# Building a binder for a Streptomycetaceae helix-turn-helix domain protein

The target is a helix-turn-helix domain-containing protein from Streptomycetaceae, and the chosen site poses a mixed problem. Greasy aromatic surface sits beside both positive and negative side chains, with exposed loop backbone along the edge. A binder has to fill the aromatic patch snugly while placing each charge opposite the right partner. The structures here are computer models, and the verdicts on binding are computed from those models too; nothing was measured in a lab.

Target sequence: MPVNRNPTVRQRRLGRMLKDLRNQAGKTLAQAADELQCAESKMSRIEAAQSGVRALDLRVLLDFYGIKDQALHARLQELARHGRERGWWSQYEDTLKSAYADYIALEWDASDLYVVETGLIPGLLQTSAYTEAVIREQRPDKADDFEYVQEQVKVRGQRRQVFARSAPLRLWAILTESSLHHRVGGSHVMREQLDYLAAQAVETNIQVQVLPSAASINSALHGPFGILSFPEPAETDVVYADGLIDTVYYEEPAQVEIFTTLFRRLNSEALAVEESITRIRAAIQEMD

Starting binder sequence: FNFEYFKEKIEKLAKKVKKELEEQAKRVKNKEEALEVIKKDFERIENLLENPTPNVKWGLLFELKYLEKSPKLVSKELAEEARKIAEELRGS

In silico complex, binder last:
């Protein structure tokens, strides 16, 4: 049982949900600890995501809190598992950074993703050639390492499996108009990318809106971000924001509401979906 | 899509959700603040329904997400109703 100095978003979500369920059941930390036959400090660390919880202990807690909902039981057990060991990305454990594997696990768990992109096409809507060009631009120090680049392209491409499952991810993307005109990889790569984007934008689970240059929410002050929403009603949304240096997660409801409010404004200022597809096709025609 | 059909369904759902959230808010420490947040949230929804934009379909889908997963869920029945309306709207 290792000390967890940097708990993942999933671990923090589990701890918060357990604390909420304990409080709703009217139980104290001491009572929960007594039920597990452990120290009160261990129960506190579990809720603070500073310690893991075993599957049997989790079942004991949920039964003690009077939770009969089997879908909620299953979801909490799933949150207790390590994200990097759960899906297709486990085969890349030697090459994936822990933080990226944790993101992929969150994305896989989500029912909805609301994304704002400034300057790039959203990753889940990228062709392999576009992705390759993006990686080379982002990592010029690795651009000549063919195996590194191809591995990254393959991993990013496999994320699209979220669309192939029985309950496909619902994706709502707002792109700045500059994202359509930044010719990553040159005109041939970009044309192929925009063709793919337009084709995906007609799928029932995918919505793409273009934010025209005249719309003046200055997204340069806020940068790109995403809001992940999950099937379990009791799970709160998670926001991720890709900054210049690192990716930050926002999990507190008040923080999430700031981004939700911003997304709502961007939606009202963006072109309608049909107009956005027309604008994408116009950008294709403008390529050599 | 049939805006008037979905407006009616969403208005009925929003009233049920608002009522349950208001009852929950009366039992919290900062009830005045909680009630003001609820008031602002539902005024936003009402304004969208009364003053639809060309993007209104997608705005309604986003508000249906709010109704399904509001910060303090009122019941699984109301959340499921919101989800079903959203599925129907997406298919229209």
């Amino acid at each position: 049982m290792p000390v967890n100095r940097n708990p993942t978003v999933r671990q923090r979500r589990l701890g918060r949900m357990l604390k909420d369920l304990r409080n709703q059941a009217g139980k104290t930390l001491a009572q929960a600890a007594d039920e597990l036959q452990c120290a009160e400090s261990k129960m506190s660390r579990i809720e603070a995501a500073q310690s893991g919880v075993r599957a049997l202990d989790l079942r004991v807690l949920l039964d003690f809190y009077g939770i009969k909902d089997q879908a909620l039981h299953a979801r909490l057990q799933e949150l207790a598992r390590h994200g990097r060991e759960r899906g297709w990305w486990s085969q890349y454990e030697d090459t994936l950074k822990s933080a990226y594997a944790d993101y992929i696990a969150l994305e896989w768990d989500a029912s909805d993703l609301y994304v704002v992109e400034t300057g790039l096409i959203p990753g889940l809507l990228q062709t392999s050639a576009y992705t390759e060009a993006v990686i080379r631009e982002q990592r010029p120090d690795k651009a000549d390492d063919f195996e590194y680049v191809q591995e990254q392209v393959k991993v990013r491409g496999q994320r699209r499996q979220v669309f192939a499952r029985s309950a496909p991810l619902r994706l709502w993307a707002i792109l700045t108009e500059s994202s359509l005109h930044h010719r990553v990889g040159g005109s041939h790569v970009m044309r192929e990318q925009l063709d793919y984007l337009a084709a995906q934008a007609v799928e029932t689970n995918i919505q793409v809106q273009v934010l025209p240059s005249a719309a003046s929410i200055n997204s340069a002050l806020h940068g790109p971000f995403g809001i992940l929403s999950f099937p379990e009603p009791a799970e709160t949304d998670v926001v991720y924001a890709d900054g210049l240096i690192d990716t930050v997660y926002y999990e507190e409801p008040a923080q999430v509401e700031i981004f939700t409010t911003l997304f709502r404004r961007l939606n009202s200022e963006a072109l309608a979906v049909e107009e956005s597809i027309t604008r994408i096709r116009a950008a294709i025609q403008e390529m050599d | 899509f049939n805006f008037e059909y979905f407006k009616e369904k969403i208005e009925k759902l929003a009233k049920k959700v608002k009522k349950e959230l208001e009852e929950q808010a009366k039992r919290v420490k900062n009830k005045e603040e909680a009630l003001e947040v609820i008031k602002k949230d539902f005024e936003r929804i009402e304004n969208l329904l009364e003053n639809p934009t060309p993007n209104v379909k997608w705005g309604l889908l986003f508000e249906l997400k709010y109704l399904e997963k509001s910060p303090k869920l009122v019941s699984k029945e109301l959340a499921e109703e919101a989800r079903k309306i959203a599925e129907e709207l997406r298919g229209s």

On the target, Y114, W172 and F263 supply aromatic surface. R170 and R264 are positive, while D112, D237, E257 and E274 are negative. The binder is a small helical protein that meets this site mostly through its helix 3, with help from helices 2 and 4 and the loop before helix 3. The starting design is the first reference. Each mutant below is compared with the reference of the moment, which changes only when a mutant replaces it.

## 1. E63D and L73N

This mutant carried E63D in helix 3 and L73N in the following loop, and its predicted binding was much weaker, so the reference stayed. In the reference, binder E63 packed against target R264 and formed a salt bridge with it, while L73 had no steady partner on the target. The model gave no reliable placement for either new side chain. Aspartate keeps the negative charge but is shorter, so it may reach R264 less well. With two edits made together, the loss can't be pinned on either.

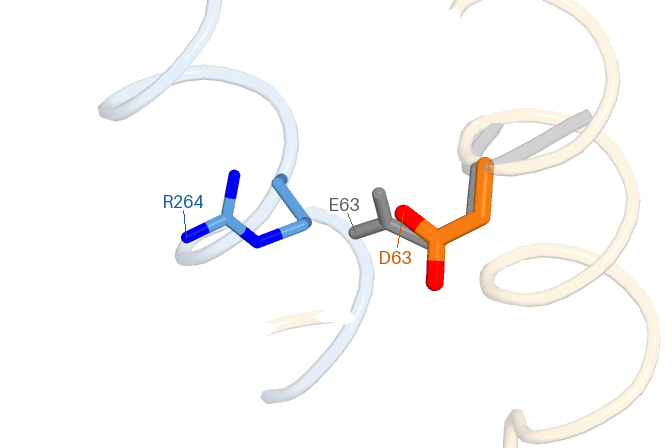
Close-up of E63D beside target R264, with the old side chain in gray, the new one in orange and the target residue in blue. In every panel, a dashed line is a polar contact in that particular model; the text goes by what most predictions agree on, which may be fewer bonds.

## 2. R44Y and E63Q

Here R44Y in helix 2 was paired with E63Q in helix 3. Predicted binding was weaker, and the reference was kept. Binder R44 had lain against target R264 despite their matching positive charges, and E63 had bridged to that same arginine. Neither replacement could be placed with confidence. Glutamine is close to glutamate in size but has no charge, so losing the attraction to R264 is a plausible part of the cost. The pair doesn't show how much R44Y contributed.

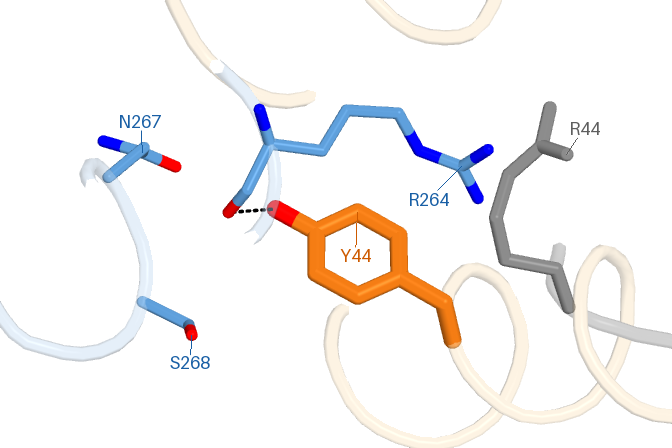
Close-up of R44Y, with target R264, N267 and S268 drawn.

## 3. R44E

R44E was tested alone, and it left predicted binding much weaker; the reference did not change. On paper, the edit looks sensible: it swaps a positive side chain near target R264 for a negative one, turning repulsion into possible attraction. The model found no dependable position for E44, however, so the contacts don't explain the result. What the mutant does show is that simple charge pairing was a poor guide at this position.

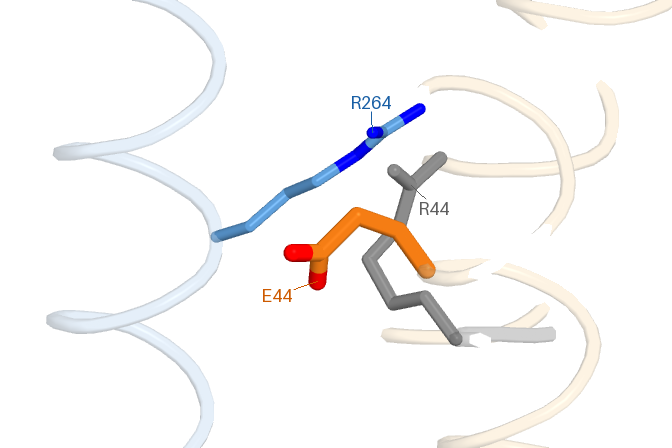
Close-up of R44E, with target R264 drawn.

## 4. N55E and K76H

The edits were N55E, in the loop before helix 3, and K76H in helix 4. Predicted binding came out much weaker, and the reference stood. Binder N55 had used its side chain to hydrogen-bond to the target backbone at N267, A270 and A272. K76 had formed a salt bridge with target D69, away from the main patch. Neither new side chain had a trustworthy pose. Glutamate is longer than asparagine and negatively charged, so it may not suit the same backbone contacts, but the K76H edit could also have contributed.

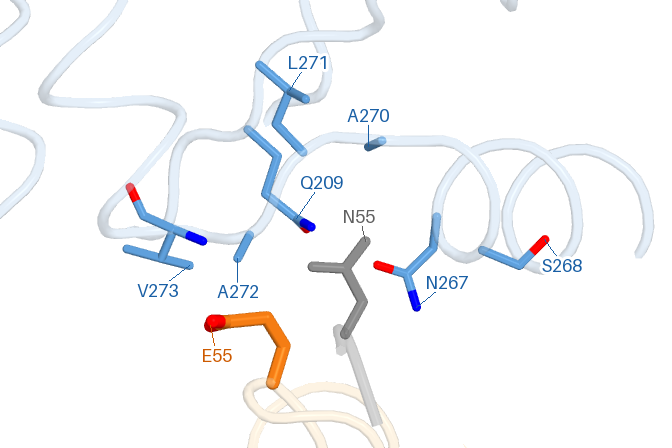
Close-up of N55E, with target residues including N267, A270, L271 and A272 drawn.

## 5. W58Y and G59E

This mutant changed two neighbors at the start of helix 3, W58Y and G59E. Predicted binding was stronger, so both edits were carried forward into a new reference. W58 had packed on target W172, Q207 and V273. Y58 packed on Q207, Q209, A272 and V273, its side chain hydrogen-bonded to the backbone of V273, and its own backbone hydrogen-bonded to N267. E59 packed on S268, where G59 had made only slight contact with N267. Nearby, binder L61 now rested on W172, and K72 reached P231 and P233.

Tyrosine stays aromatic while adding a hydroxyl, which probably suits a spot that mixes greasy and polar surface. The two edits were never separated, so they share the credit.

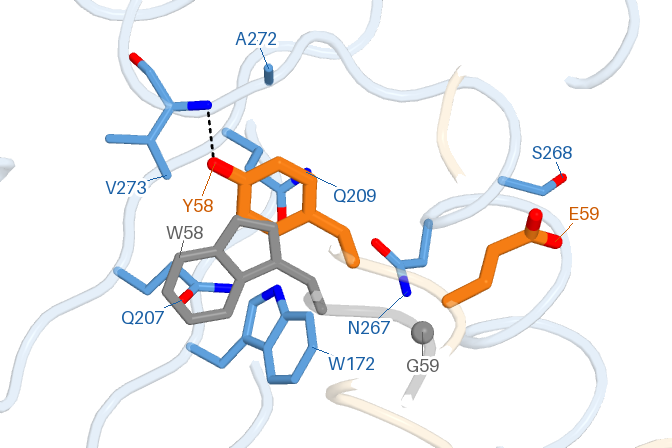
Close-up of W58Y and G59E, with target residues including W172, Q207, N267, S268 and V273 drawn.

## 6. F62L and K76G

F62L, in the middle of helix 3, was combined with K76G in helix 4. Predicted binding was much weaker, and the reference remained the one carrying Y58 and E59. Binder F62 had packed on target Y114, W172, T260, F263 and R264. L62 kept most of those neighbors and touched N267, but lost T260. K76 had been only loosely near D69, and G76 touched nothing. Y58 also lost its contacts with N267, Q209 and A272. Leucine is smaller and not aromatic, so it probably fills this patch less well, though K76G clouds the reading.

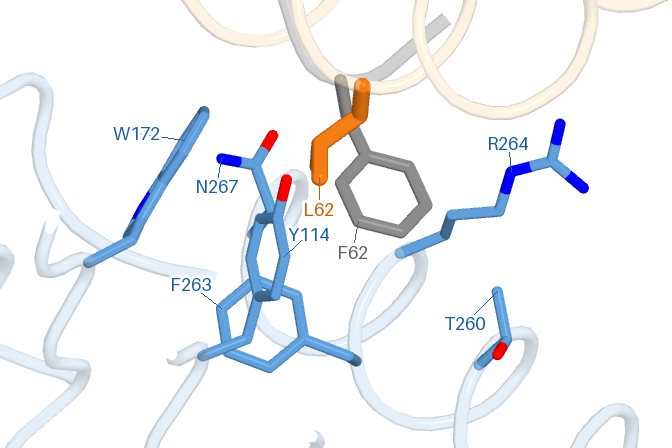
Close-up of F62L, with target residues including Y114, W172, T260, F263 and R264 drawn.

## 7. F62W

F62W was the only edit, and predicted binding was much weaker, leaving the reference in place. The surprise is that W62 still packed on all five target residues that F62 had touched: Y114, W172, T260, F263 and R264. Around it, binder K65 exchanged its salt bridge with D112 for one with D237, and Y58 lost its side-chain hydrogen bond to the backbone of V273. Tryptophan is bulkier than phenylalanine, so crowding is a reasonable guess, but the contact list alone doesn't prove it.

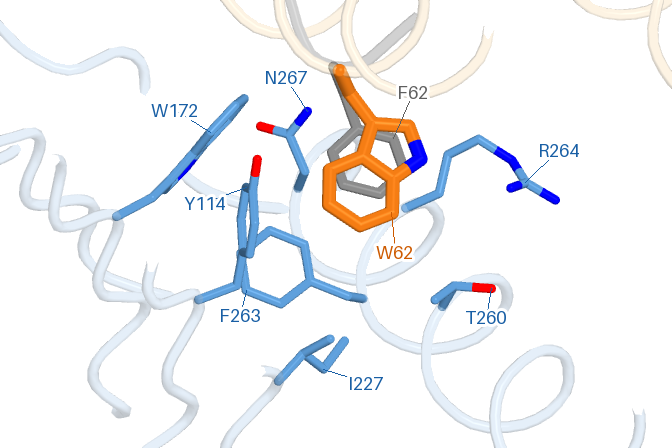
Close-up of F62W, with target residues including Y114, W172, T260, F263 and R264 drawn.

## 8. Y58L and F62S

Two aromatic side chains of helix 3 were replaced at once, by Y58L and F62S. Predicted binding was much weaker, and the reference held. Y58 had combined packing with hydrogen bonds around N267 and V273, while F62 had covered the aromatic patch formed by Y114, W172 and F263. The model offered no reliable pose for L58 or S62. Leucine has no hydroxyl and serine is small and polar, so the pair likely gave up both polar contact and greasy coverage. How the damage divides between them is unknown.

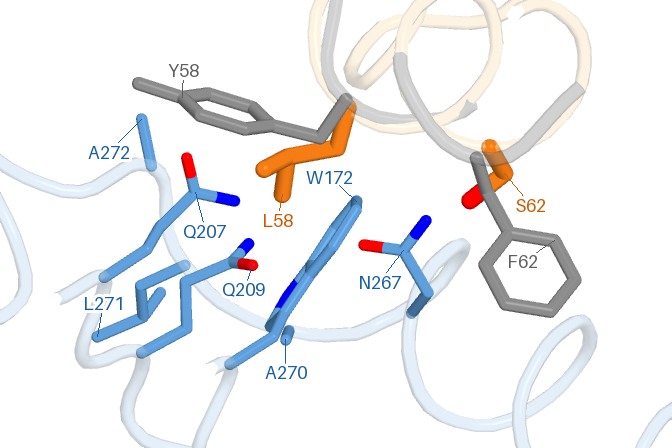
Close-up of Y58L and F62S, laid onto the earlier design's pose, with target residues including W172, Q207, Q209 and N267 drawn.

## 9. E63I

With E63I as the sole edit, predicted binding was much weaker, and the reference was unchanged. Binder E63 had held a salt bridge with target R264, whereas I63 had no steady contact with the target. The whole binder also shifted in the model, and Y58 lost its contacts with N267, Q209 and A272. Isoleucine has no charge to offer an arginine, which is the likeliest reason for the loss. Some new contacts formed elsewhere, including a salt bridge from K65 to D237, without making up for it.

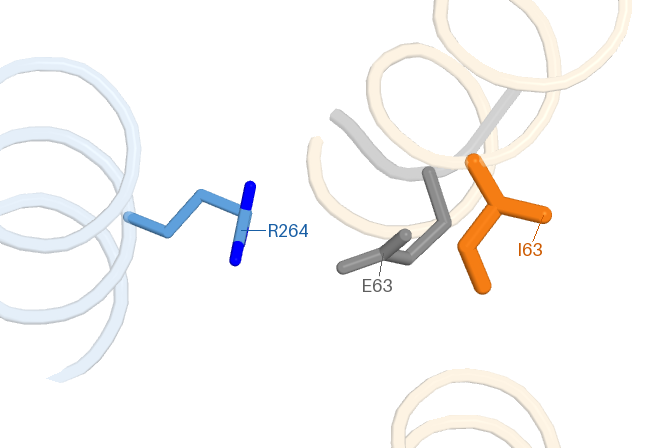
Close-up of E63I, with target R264 drawn.

## 10. K65R and L73A

This mutant joined K65R in helix 3 to L73A in the loop after it. Predicted binding was stronger, and both edits passed into the new reference. The local contacts don't make the gain obvious. K65 had bridged to target D112 and packed on Y114, while R65 packed on R170 in spite of their like charges. L73 had touched P233 and A234, and A73 had no steady contact. Elsewhere, binder K57 gained a salt bridge with E274, and Y58 gained a hydrogen bond to the same residue. Those changes may have helped, but neither edit can be credited separately.

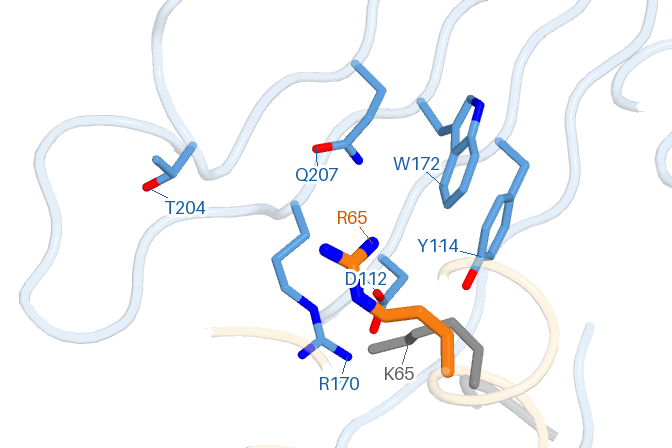
Close-up of K65R, with target residues including D112, Y114, R170 and W172 drawn.

## 11. K57Y

K57Y, at the start of helix 3, was made alone. It gave much weaker predicted binding, so the reference stayed put. Binder K57 had formed a salt bridge with target E274, and Y57 had no dependable pose. Tyrosine is neutral at ordinary pH, so it can't replace lysine's positive charge opposite a glutamate. That is the simplest explanation for the drop.

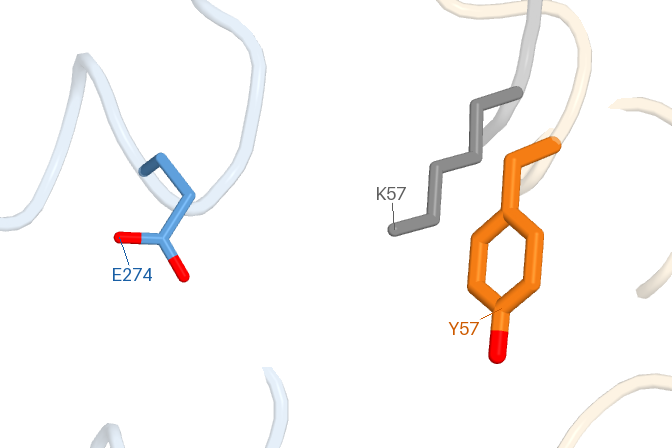
Close-up of K57Y, with target E274 drawn.

## 12. R44Q and R90D

The edits were R44Q in helix 2 and R90D near the end of helix 4. This mutant had much weaker predicted binding, and the reference was retained. Q44 still packed on target R264, as R44 had. The larger change was at position 90: the R90 side chain had hydrogen-bonded to Q207 and to the backbone of A201, E203 and I206, and had packed on T204 and Q207. D90 kept only the hydrogen bond to Q207. A short aspartate probably can't span the area a long arginine covers, although R44Q may have added to the loss.

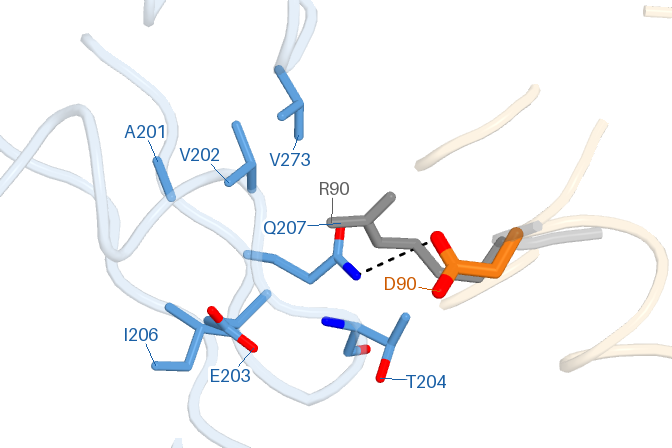
Close-up of R90D, with target residues including A201, E203, T204, I206 and Q207 drawn.

## 13. L67Y and V74I

L67Y in helix 3 was tested with V74I in the next loop. Predicted binding was much weaker, and the reference carried on. Neither position touched the target before or after the edits. Even so, contacts elsewhere suffered: binder K57 lost its salt bridge with E274, Y58 no longer packed on that residue, and L61 came away from Q207. An indirect effect through the binder's own structure is possible, but the contacts don't show how it would arise.

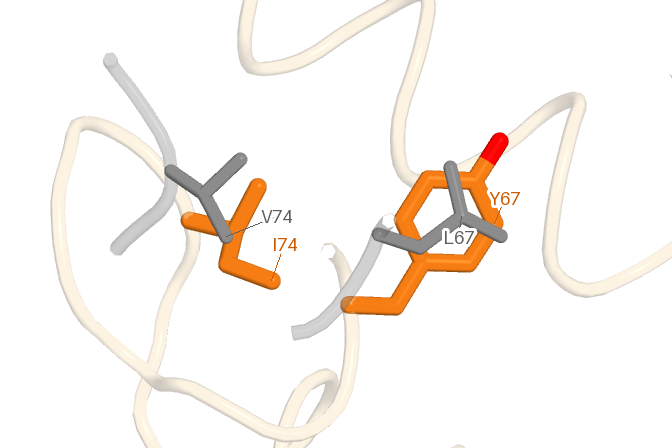
Close-up of L67Y and V74I, with no target residue close enough to be drawn.

## 14. S70N and V74I

This time V74I came with S70N, near the end of helix 3. Predicted binding was weaker, and the reference was not replaced. Again, neither edited position had a steady target contact in either version. Binder K57 lost its salt bridge with target E274, and Y58 lost its packing on Q207 and E274. These losses accompany the result, but nothing in the local contacts says which edit caused them.

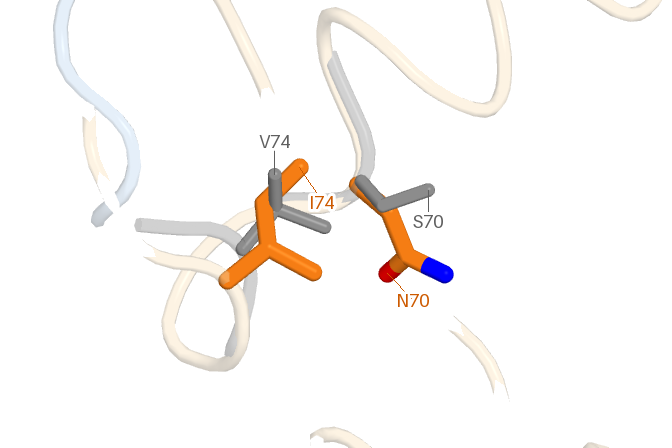
Close-up of S70N and V74I, with no target residue close enough to be drawn.

## 15. K29S and L35Y

K29S, in a loop, and L35Y, in helix 2, left predicted binding about the same, so the reference was kept. Neither position had steady contact with the target before or after. That fits the flat result: these edits appear to lie outside the working interface. A pair can hide small opposing effects, so this doesn't prove that each edit is neutral by itself.

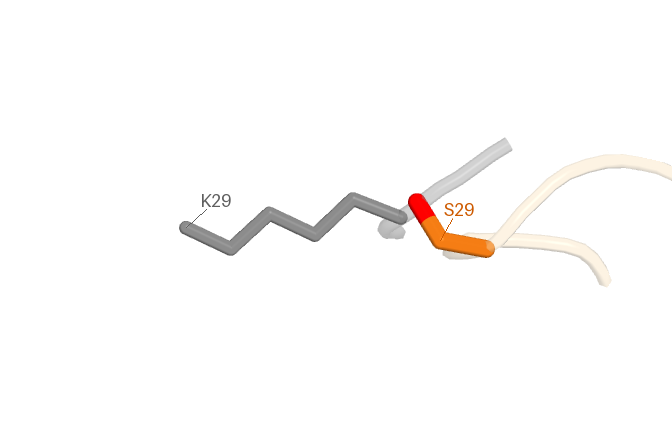
Close-up of K29S, with no target residue close enough to be drawn.

## 16. F62Y and K69V

F62Y and K69V, both in helix 3, were combined. Predicted binding was much weaker, and the reference stayed. Y62 still packed on target Y114, W172, F263 and R264 but lost T260. K69 had bonded to S111, bridged to D112 and hydrogen-bonded to the backbone of F230, whereas V69 had no steady contact. Valine can't replace lysine's charge or its hydrogen bonds, which plausibly accounts for part of the loss. The tyrosine hydroxyl at position 62 may also have been unwelcome, but this mutant can't separate the two.

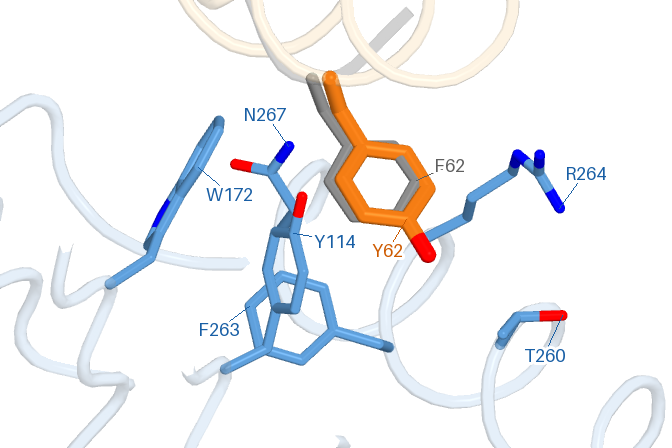
Close-up of F62Y, with target residues including Y114, W172, T260, F263 and R264 drawn.

## 17. V37K

V37K, in helix 2, was a single edit, and it made predicted binding stronger. K37 therefore joined the reference. V37 had no steady target contact, and K37 came only lightly within reach of target E257. A positive lysine near a negative glutamate is a reasonable source of mild attraction. Other contacts moved as well: binder R65 gained a salt bridge with D112, while K69 switched its bridge from D112 to D237 and hydrogen-bonded to S229. The gain belongs to V37K, but how much comes from K37 itself and how much from these shifts is unclear.

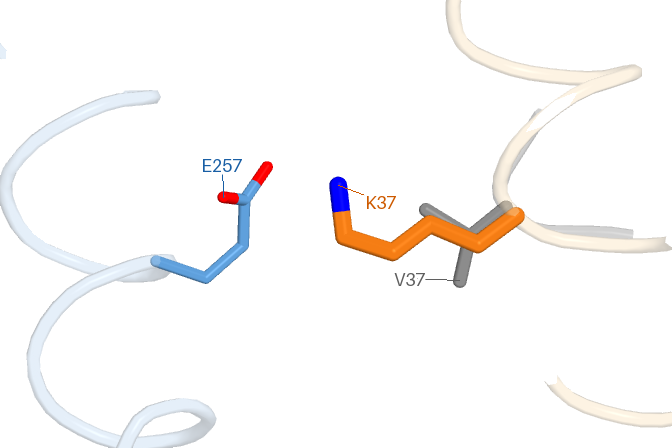
Close-up of V37K, with target E257 drawn.

## What this target wants from a binder

The best design overall was this last reference, carrying V37K, W58Y, G59E, K65R and L73A. Its predicted binding was much stronger than the starting design's.

Final binder sequence: FNFEYFKEKIEKLAKKVKKELEEQAKRVKNKEEALEKIKKDFERIENLLENPTPNVKYELLFELRYLEKSPKAVSKELAEEARKIAEELRGS

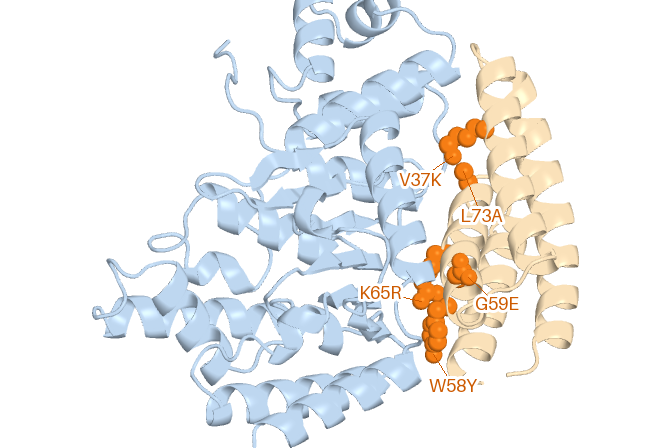
The whole final complex, with the target in pale blue, the binder in pale orange and the side chains that differ from the start shown as orange spheres.

The predictions favor a binder whose helix 3 does most of the work. At its center, position 62 wants phenylalanine against Y114, W172, T260, F263 and R264. Tryptophan alone was much worse there; leucine, serine and tyrosine also appeared in losing mutants, but always with a second edit. Position 58 seems to suit tyrosine, which can pack and hydrogen-bond, although its gain came together with G59E.

Charge matters most where a partner is clear. Position 63 wants glutamate facing R264: isoleucine alone failed, and aspartate and glutamine fared poorly in pairs. Position 57 wants a positive side chain facing E274, and lysine at position 37 helped near E257. Lysine at position 69 looks useful for its polar and charged contacts, and a long arginine at position 90 for its reach around A201 to Q207, but both were tested only in pairs. Asparagine at position 55 likewise appears suited to the loop backbone.

Position 44 is the caution against designing by charge alone. Arginine sits near R264, yet glutamate was much worse. Arginine at position 65 and alanine at position 73 are best kept together until they are tested apart.

Finally, the predictions advise against treating positions without target contacts as free. The pairs involving positions 67, 70 and 74 weakened predicted binding, while the pair at 29 and 35 hardly mattered. When planning new edits, preserve the snug aromatic center and the matched charges first, and test changes singly where the cause is still uncertain.